# Mutating a minibinder against an EfeO-type cupredoxin-like domain

The starting design is a helical, 94-residue minibinder that sits against strands and loops of an EfeO-type cupredoxin-like domain-containing protein from Burkholderiales. None of these binders has been made or assayed, so all structures and outcomes are computed predictions.

Target: MAAVLALGLYVSQAVAQESPVVSIKEFMFVPMSTTIKAGSTVTWKNLDDEAHSIIAEGGLFRSDALDQNGTFSFRFDKPGVYKVVCGLHPNMKETITVE

Starting binder: DKYEKIKKKIKEKLEEVSEVLKEYFSEEQVEEIKEEFYEEFKKHADLILNPENEEELEELMKALYKILKKYSGDKLSEKKLKKLAAYSINEVLN

Computed backbone of the complex, before any changes:
Amino acid sequence: MAAVLALGLYVSQAVAQESPVVSIKEFMFVPMSTTIKAGSTVTWKNLDDEAHSIIAEGGLFRSDALDQNGTFSFRFDKPGVYKVVCGLHPNMKETITVE
Amino acid sequence: DKYEKIKKKIKEKLEEVSEVLKEYFSEEQVEEIKEEFYEEFKKHADLILNPENEEELEELMKALYKILKKYSGDKLSEKKLKKLAAYSINEVLN
Repeated sequence: MAAVLALGLYVSQAVAQESPVVSIKEFMFVPMSTTIKAGSTVTWKNLDDEAHSIIAEGGLFRSDALDQNGTFSFRFDKPGVYKVVCGLHPNMKETITVE
Repeated sequence: DKYEKIKKKIKEKLEEVSEVLKEYFSEEQVEEIKEEFYEEFKKHADLILNPENEEELEELMKALYKILKKYSGDKLSEKKLKKLAAYSINEVLN
């Protein structure tokens, strides 16, 4: 009885991995701050009809311009605090905190 | 005092925002917008400390848009008003 329940819980936890999505809408990153565990993948999705791009300060990554409904994903393996900006709208910023 | 530092940051950032607003509104309107924006940002001090709450961010956006619409009437497009509100949020929160 207990072993079967433990296996079921184990499988459920493995399937429930988080892959956070940051929306870009109304010229903002939503949310403007996201905390994830190392090894997680963040996906940005542009919901605006204007183009946006996803750039890590310091050069960790740089997307192409995303048209409406375009996406960009990046896996964060190293703990740290990462500032992310839109290259087309320089005051659009967010913070990704990796633990 | 953390609350006083937040209020000072809001006021400093709104002076920067006001220079952009002067392109679209009279100087008298800009001063009134700044006062109304200041009160809205104060209500959302937690977003200034950590802007992770999506619903509160969207509430702030709606509030600032409504303020700008009041002063603009039909002179500025919805997209322009949203860009100005977002610009203000990005400047103050970041």

A binder loop pairs its backbone with target Met32 and Ser33. Binder helix 3 covers target Met28 and Val30, while helix 4 runs past target Phe27 and Asn91. Mutations always refer to the binder, and each mutant is compared with the baseline, the best design so far.

## 1. How does E91D + L93V fare?

It ranks lower. In helix 4, Glu91 hydrogen-bonds to target Asn91 and Leu93 rests on target Met32. Neither shorter replacement keeps a steady contact, perhaps for lack of reach, and the binder sits differently.

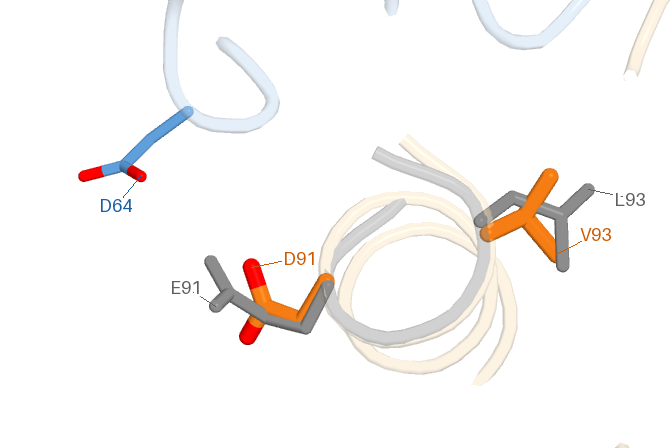
E91D + L93V near target Asp64, with the old binder overlaid on the new pose (old side chains gray, new orange, target residues blue). Dashes in these pictures mark polar contacts in a single prediction; only those that persist from model to model count as bonds in the text.

## 2. What does K79R + N94E do?

This mutant ranks far lower. Lys79 in helix 4 forms salt bridges with target Asp49 and Glu50, and terminal Asn94 hydrogen-bonds to the backbone of target Lys93. Although arginine keeps the charge, no reliable pose emerges, and either mutation could be responsible.

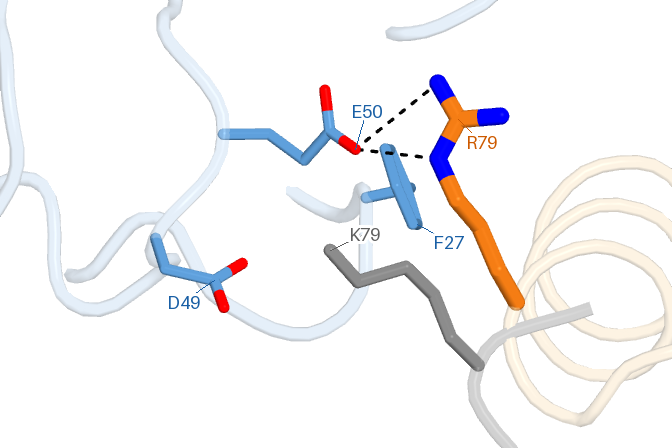
K79R beside target Phe27, Asp49 and Glu50.

## 3. Where does E54S + Y87D land?

It ranks higher and becomes the baseline. In helix 3, Ser54 only grazes target Val30 and Pro31, where glutamate lay against them. In helix 4, Asp87 hydrogen-bonds to target Asn91, replacing tyrosine's packing and backbone bond, while binder Glu91 loses its bond there. Removing a charge from a nonpolar patch may help, but neither mutation is isolated.

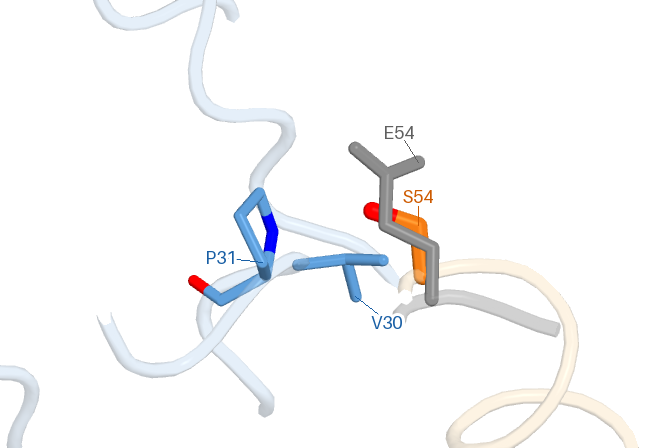
E54S beside target Val30 and Pro31.

## 4. What comes of P51I + L57Y + N94E?

The mutant ranks far lower, with no dependable pose. It alters the loop proline paired with target Met32 and Ser33, the terminal asparagine, and Leu57 in helix 3, which nestles among target Met28, Val30 and Met32. Tyrosine may be too bulky there, though N94E also appeared in an earlier steep drop.

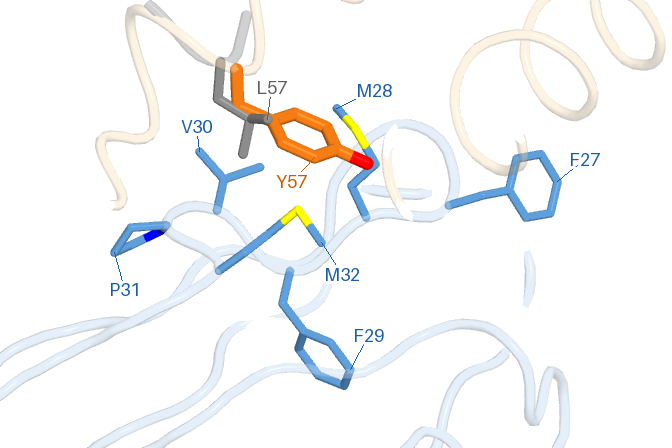
L57Y overlaid on the earlier pose, with target Phe27 through Met32.

## 5. How does K83L + A86V compare?

Far lower is where it ranks. Lys83 and Ala86 in helix 4 both lie against target Phe27. Greasier side chains might seem to suit that ring, yet the binder finds no clear placement, possibly because branching crowds it.

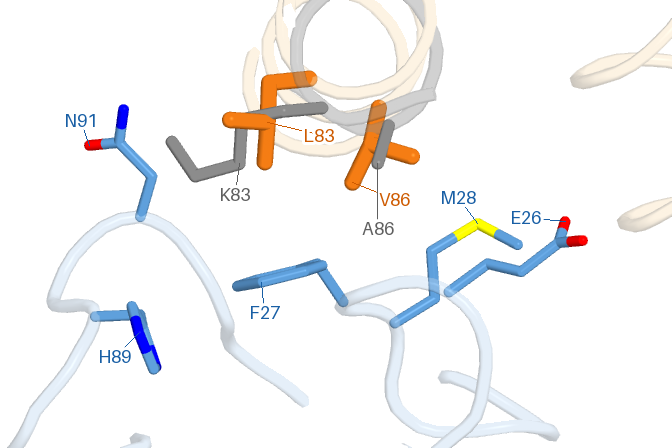
K83L + A86V near target Glu26, Phe27, Met28, His89 and Asn91.

## 6. What happens with S54T + M61N?

It ranks lower. Thr54 sits more closely on target Val30 than serine does. Further along helix 3, Asn61 turns methionine's packing on target Glu26 into a hydrogen bond and still touches target Met28. Binder Glu52 also reaches target Thr34. These gains leave the drop unexplained.

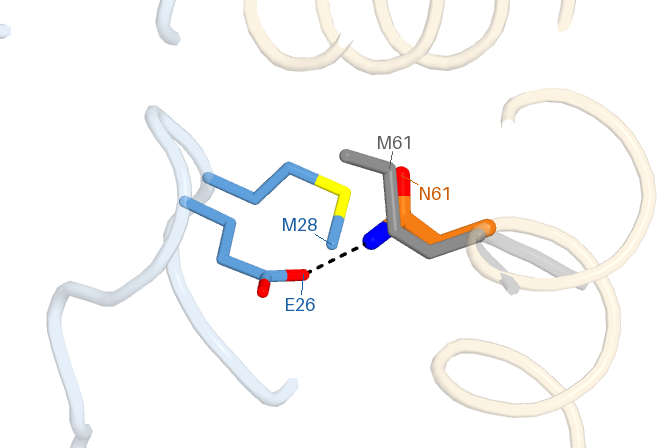
M61N beside target Glu26 and Met28.

## 7. How does L57G + D87E do?

This pair ranks far lower. Gly57 merely brushes target Met28, giving up leucine's hydrophobic cluster, and Glu87 lacks aspartate's hydrogen bond to target Asn91. Binder Ala86 picks up target Met28, but bonds to the backbone of target Ser33 and Lys93 disappear. An emptied hydrophobic site is a plausible cause.

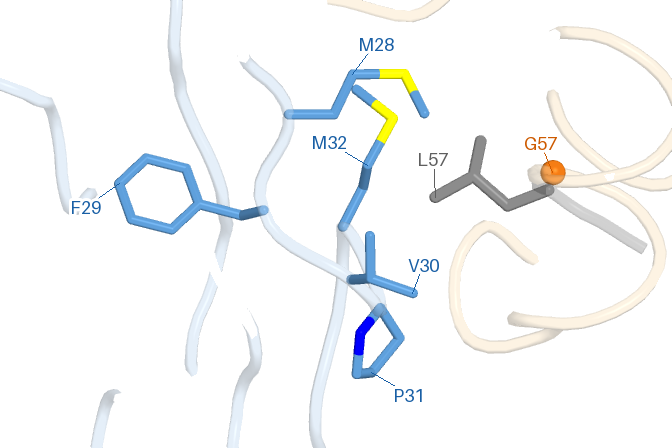
L57G beside target Met28 through Met32.

## 8. What is the effect of F37L + P51L + A86G?

The mutant ranks higher, and all three mutations carry forward. Position 37 in helix 2 has no steady target contact either way. Leu51 keeps the backbone pairing with target Met32 and Ser33, though it now packs only on Met32. Gly86 just skims target Phe27 and its neighbors, which may let the helix settle.

Elsewhere, binder Glu52 gains target Thr34 and binder Glu58 gains target Val30, while binder Lys82 loses its salt bridge to target Glu26.

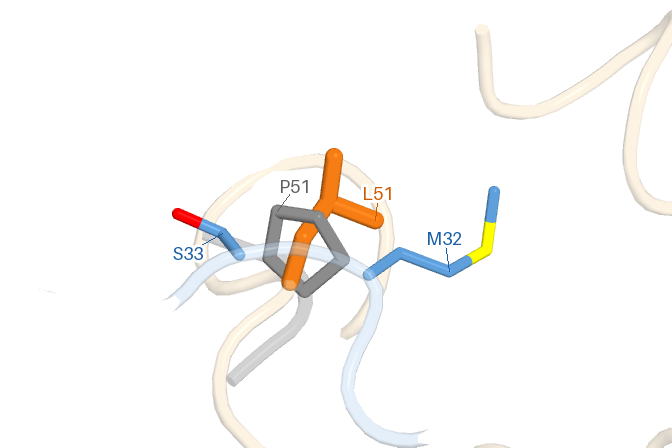
P51L beside target Met32 and Ser33.

## 9. Where does E58K + M61E rank?

It ranks far lower and yields no trustworthy pose. In helix 3, Glu58 forms a salt bridge with target Lys25, and Met61 lies against target Glu26 and Met28. Each mutation would bring like charges together, so repulsion is a reasonable inference.

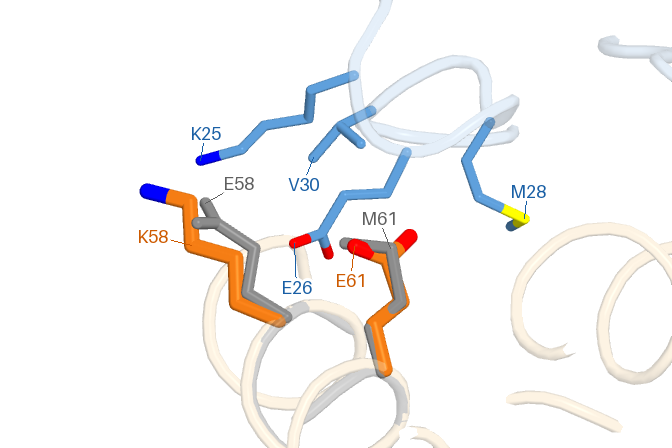
E58K + M61E overlaid on the earlier pose, with target Lys25, Glu26, Met28 and Val30.

## 10. What follows from E52Y + E58M?

The result ranks far lower. Tyr52 lies on target Met32 and Ser33, abandoning glutamate's hydrogen bond to target Thr35. Met58 trades the salt bridge for packing on target Lys25 and Met28, keeping Val30. Binder Lys82 regains target Glu26, but binder Leu51 loses its backbone pairing, which may be the costlier change.

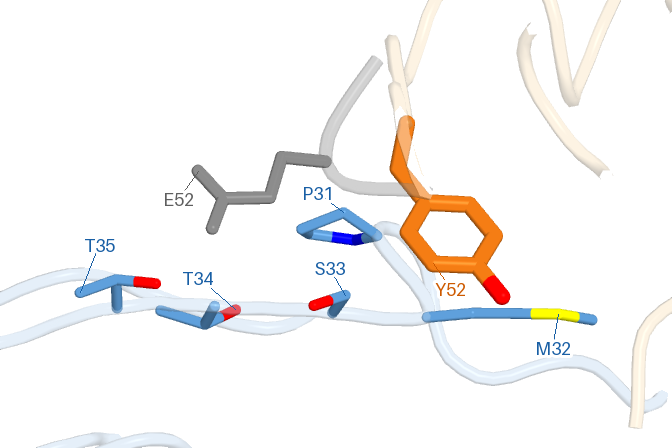
E52Y beside target Pro31 through Thr35.

## 11. How does E58K + N90P + L93V turn out?

It ranks far lower, without a convincing pose. Proline cannot reproduce the hydrogen bond from Asn90 to the backbone of target Phe27, and may distort helix 4. Lys58 would again face target Lys25, and valine shortens the side chain resting on target Met32. Any of these could contribute.

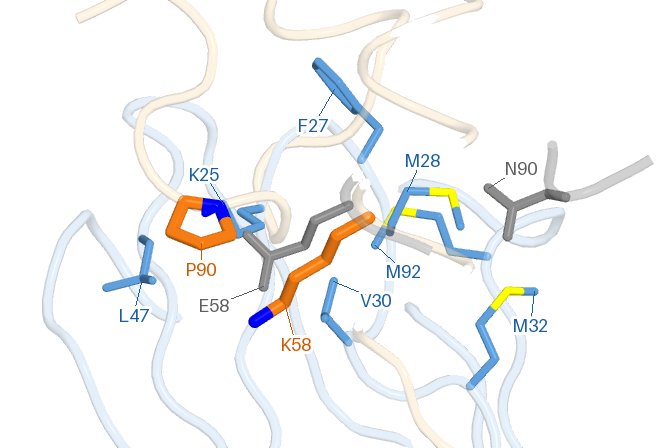
E58K + N90P overlaid on the earlier pose, with target residues including Lys25, Phe27 and Met92.

## 12. What does L57V + E58F bring?

This mutant ranks far lower. Val57 keeps target Met28 but loses Val30 and Met32. Phe58 leans on target Lys25 and Val30, with no salt bridge. As with glycine, a smaller residue at 57 probably underfills the site.

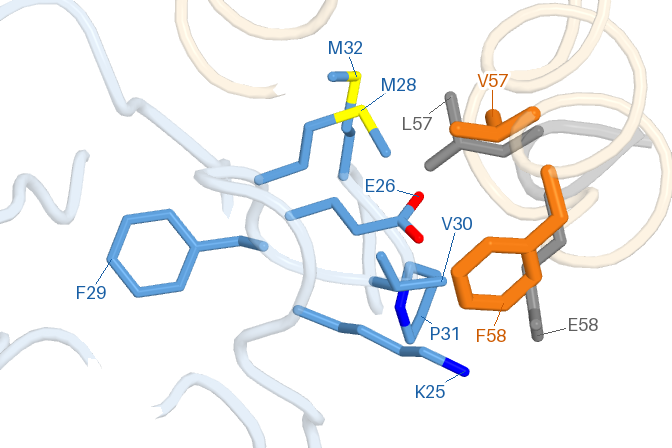
L57V + E58F beside target Lys25, Glu26 and Met28 through Met32.

## 13. How does E58L + M61S perform?

It ranks higher and is the new baseline. Leu58 rests on target Val30 and gives up the salt bridge to target Lys25, which therefore appears dispensable. Ser61 hydrogen-bonds to target Glu26 while still touching target Met28. Asn61 made similar contacts in a lower-ranked mutant, so that bond alone does not explain the gain.

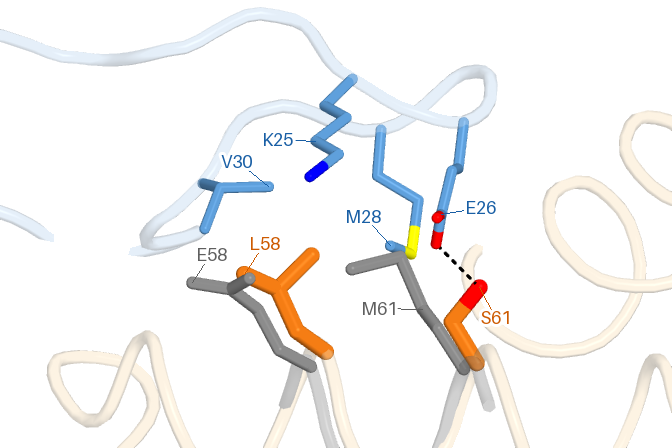
E58L + M61S beside target Lys25, Glu26, Met28 and Val30.

## 14. What happens with L51M + D87R?

The pair ranks far lower, and no reliable pose is found. Methionine replaces the loop leucine on target Met32, and arginine replaces the aspartate bonded to target Asn91. A long, positive side chain may fit poorly at 87, but the effects cannot be separated.

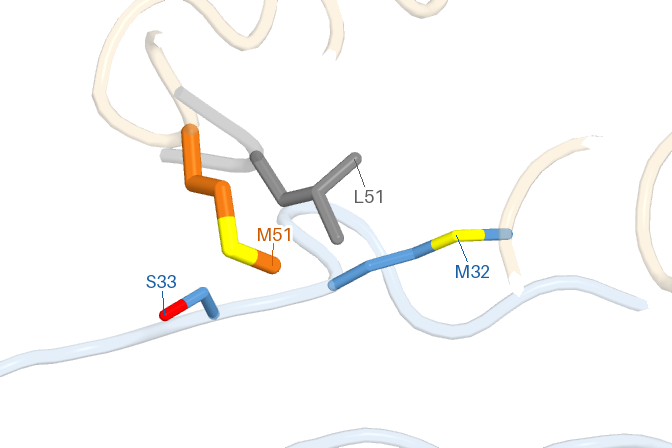
L51M overlaid on the earlier pose, with target Met32 and Ser33.

## 15. Where does S54I + K79F + K83Y land?

It ranks far lower. Ile54 adds packing on target Val30 and Pro31. Phe79 and Tyr83 touch target Phe27 as the lysines do, but the salt bridge from 79 to target Glu50 is gone. Binder Leu51, Glu52 and Leu58 also lose contacts with target Ser33, Thr35 and Val30, respectively, suggesting that added bulk displaces the binder.

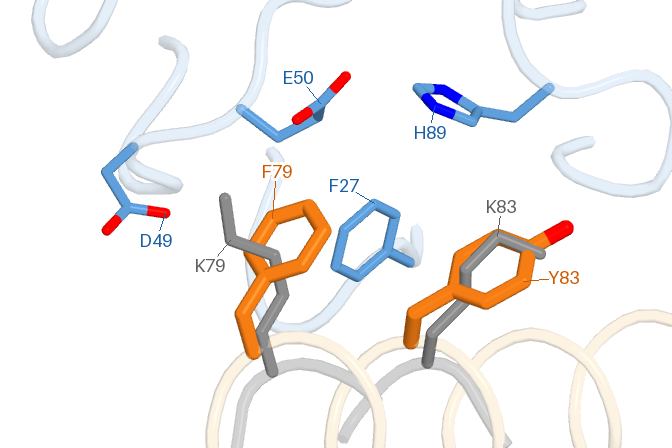
K79F + K83Y beside target Phe27, Asp49, Glu50 and His89.

## 16. How does S72A + E78K + I89V fare?

This one ranks far lower, with no dependable pose. Ser72 in helix 3 and Glu78 in helix 4 have no steady target contact, whereas Ile89 lies on target Met28. Valine may leave a gap, or the other mutations may unsettle the fold.

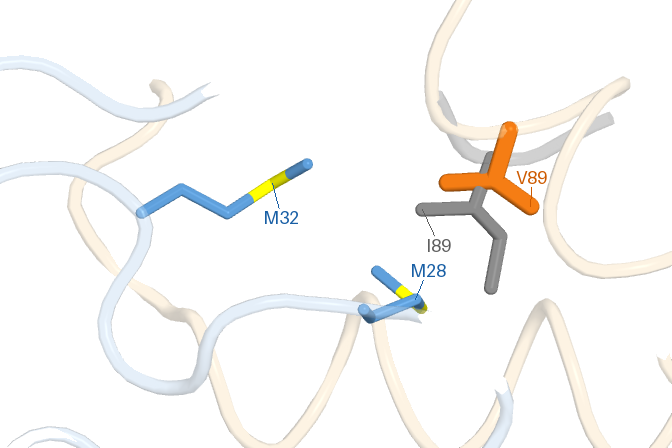
I89V beside target Met28 and Met32.

## What the predictions favor

The best design is mutant 13, carrying F37L + P51L + E54S + E58L + M61S + A86G + Y87D. It ranks far higher than the start, with a confidently predicted interface.

Final binder: DKYEKIKKKIKEKLEEVSEVLKEYFSEEQVEEIKEELYEEFKKHADLILNLENSEELLELSKALYKILKKYSGDKLSEKKLKKLAGDSINEVLN

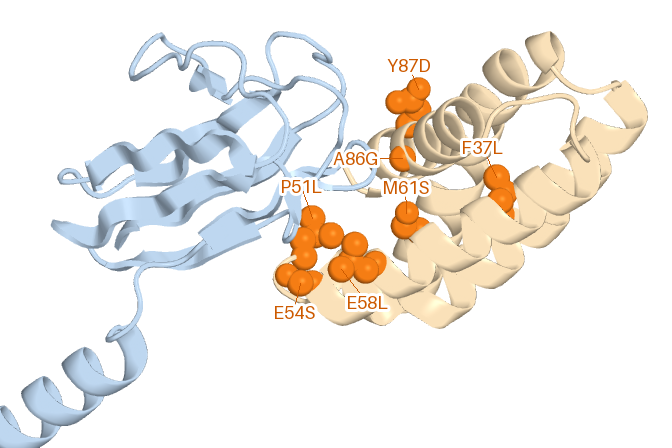
The final complex, with the target pale blue, the binder pale orange and mutated side chains as orange spheres.

Because mutations always came in groups, preferences at single positions are inferences. The predictions favor aliphatic side chains over the target's Met28, Val30 and Met32, supplied by binder Leu51, Leu57, Leu58, Ile89 and Leu93. Small residues are favored at binder positions 54, 61 and 86.

Polar contacts frame that patch. The binder's backbone at 51 pairs with target Met32 and Ser33, and its Glu52, Ser61 and Asp87 hydrogen-bond to target Thr35, Glu26 and Asn91, respectively. Binder Asn90 and Asn94 bond to the backbone of target Phe27 and Lys93. Binder Lys79 and Lys83 lie against target Phe27, with Lys79 also pairing with target Glu50.

The predictions disfavor resizing binder Leu57, shortening Ile89 or Leu93, lengthening Asp87, putting proline in helix 4, disturbing the loop's backbone pairing, and placing like charges opposite target Lys25 or Glu26.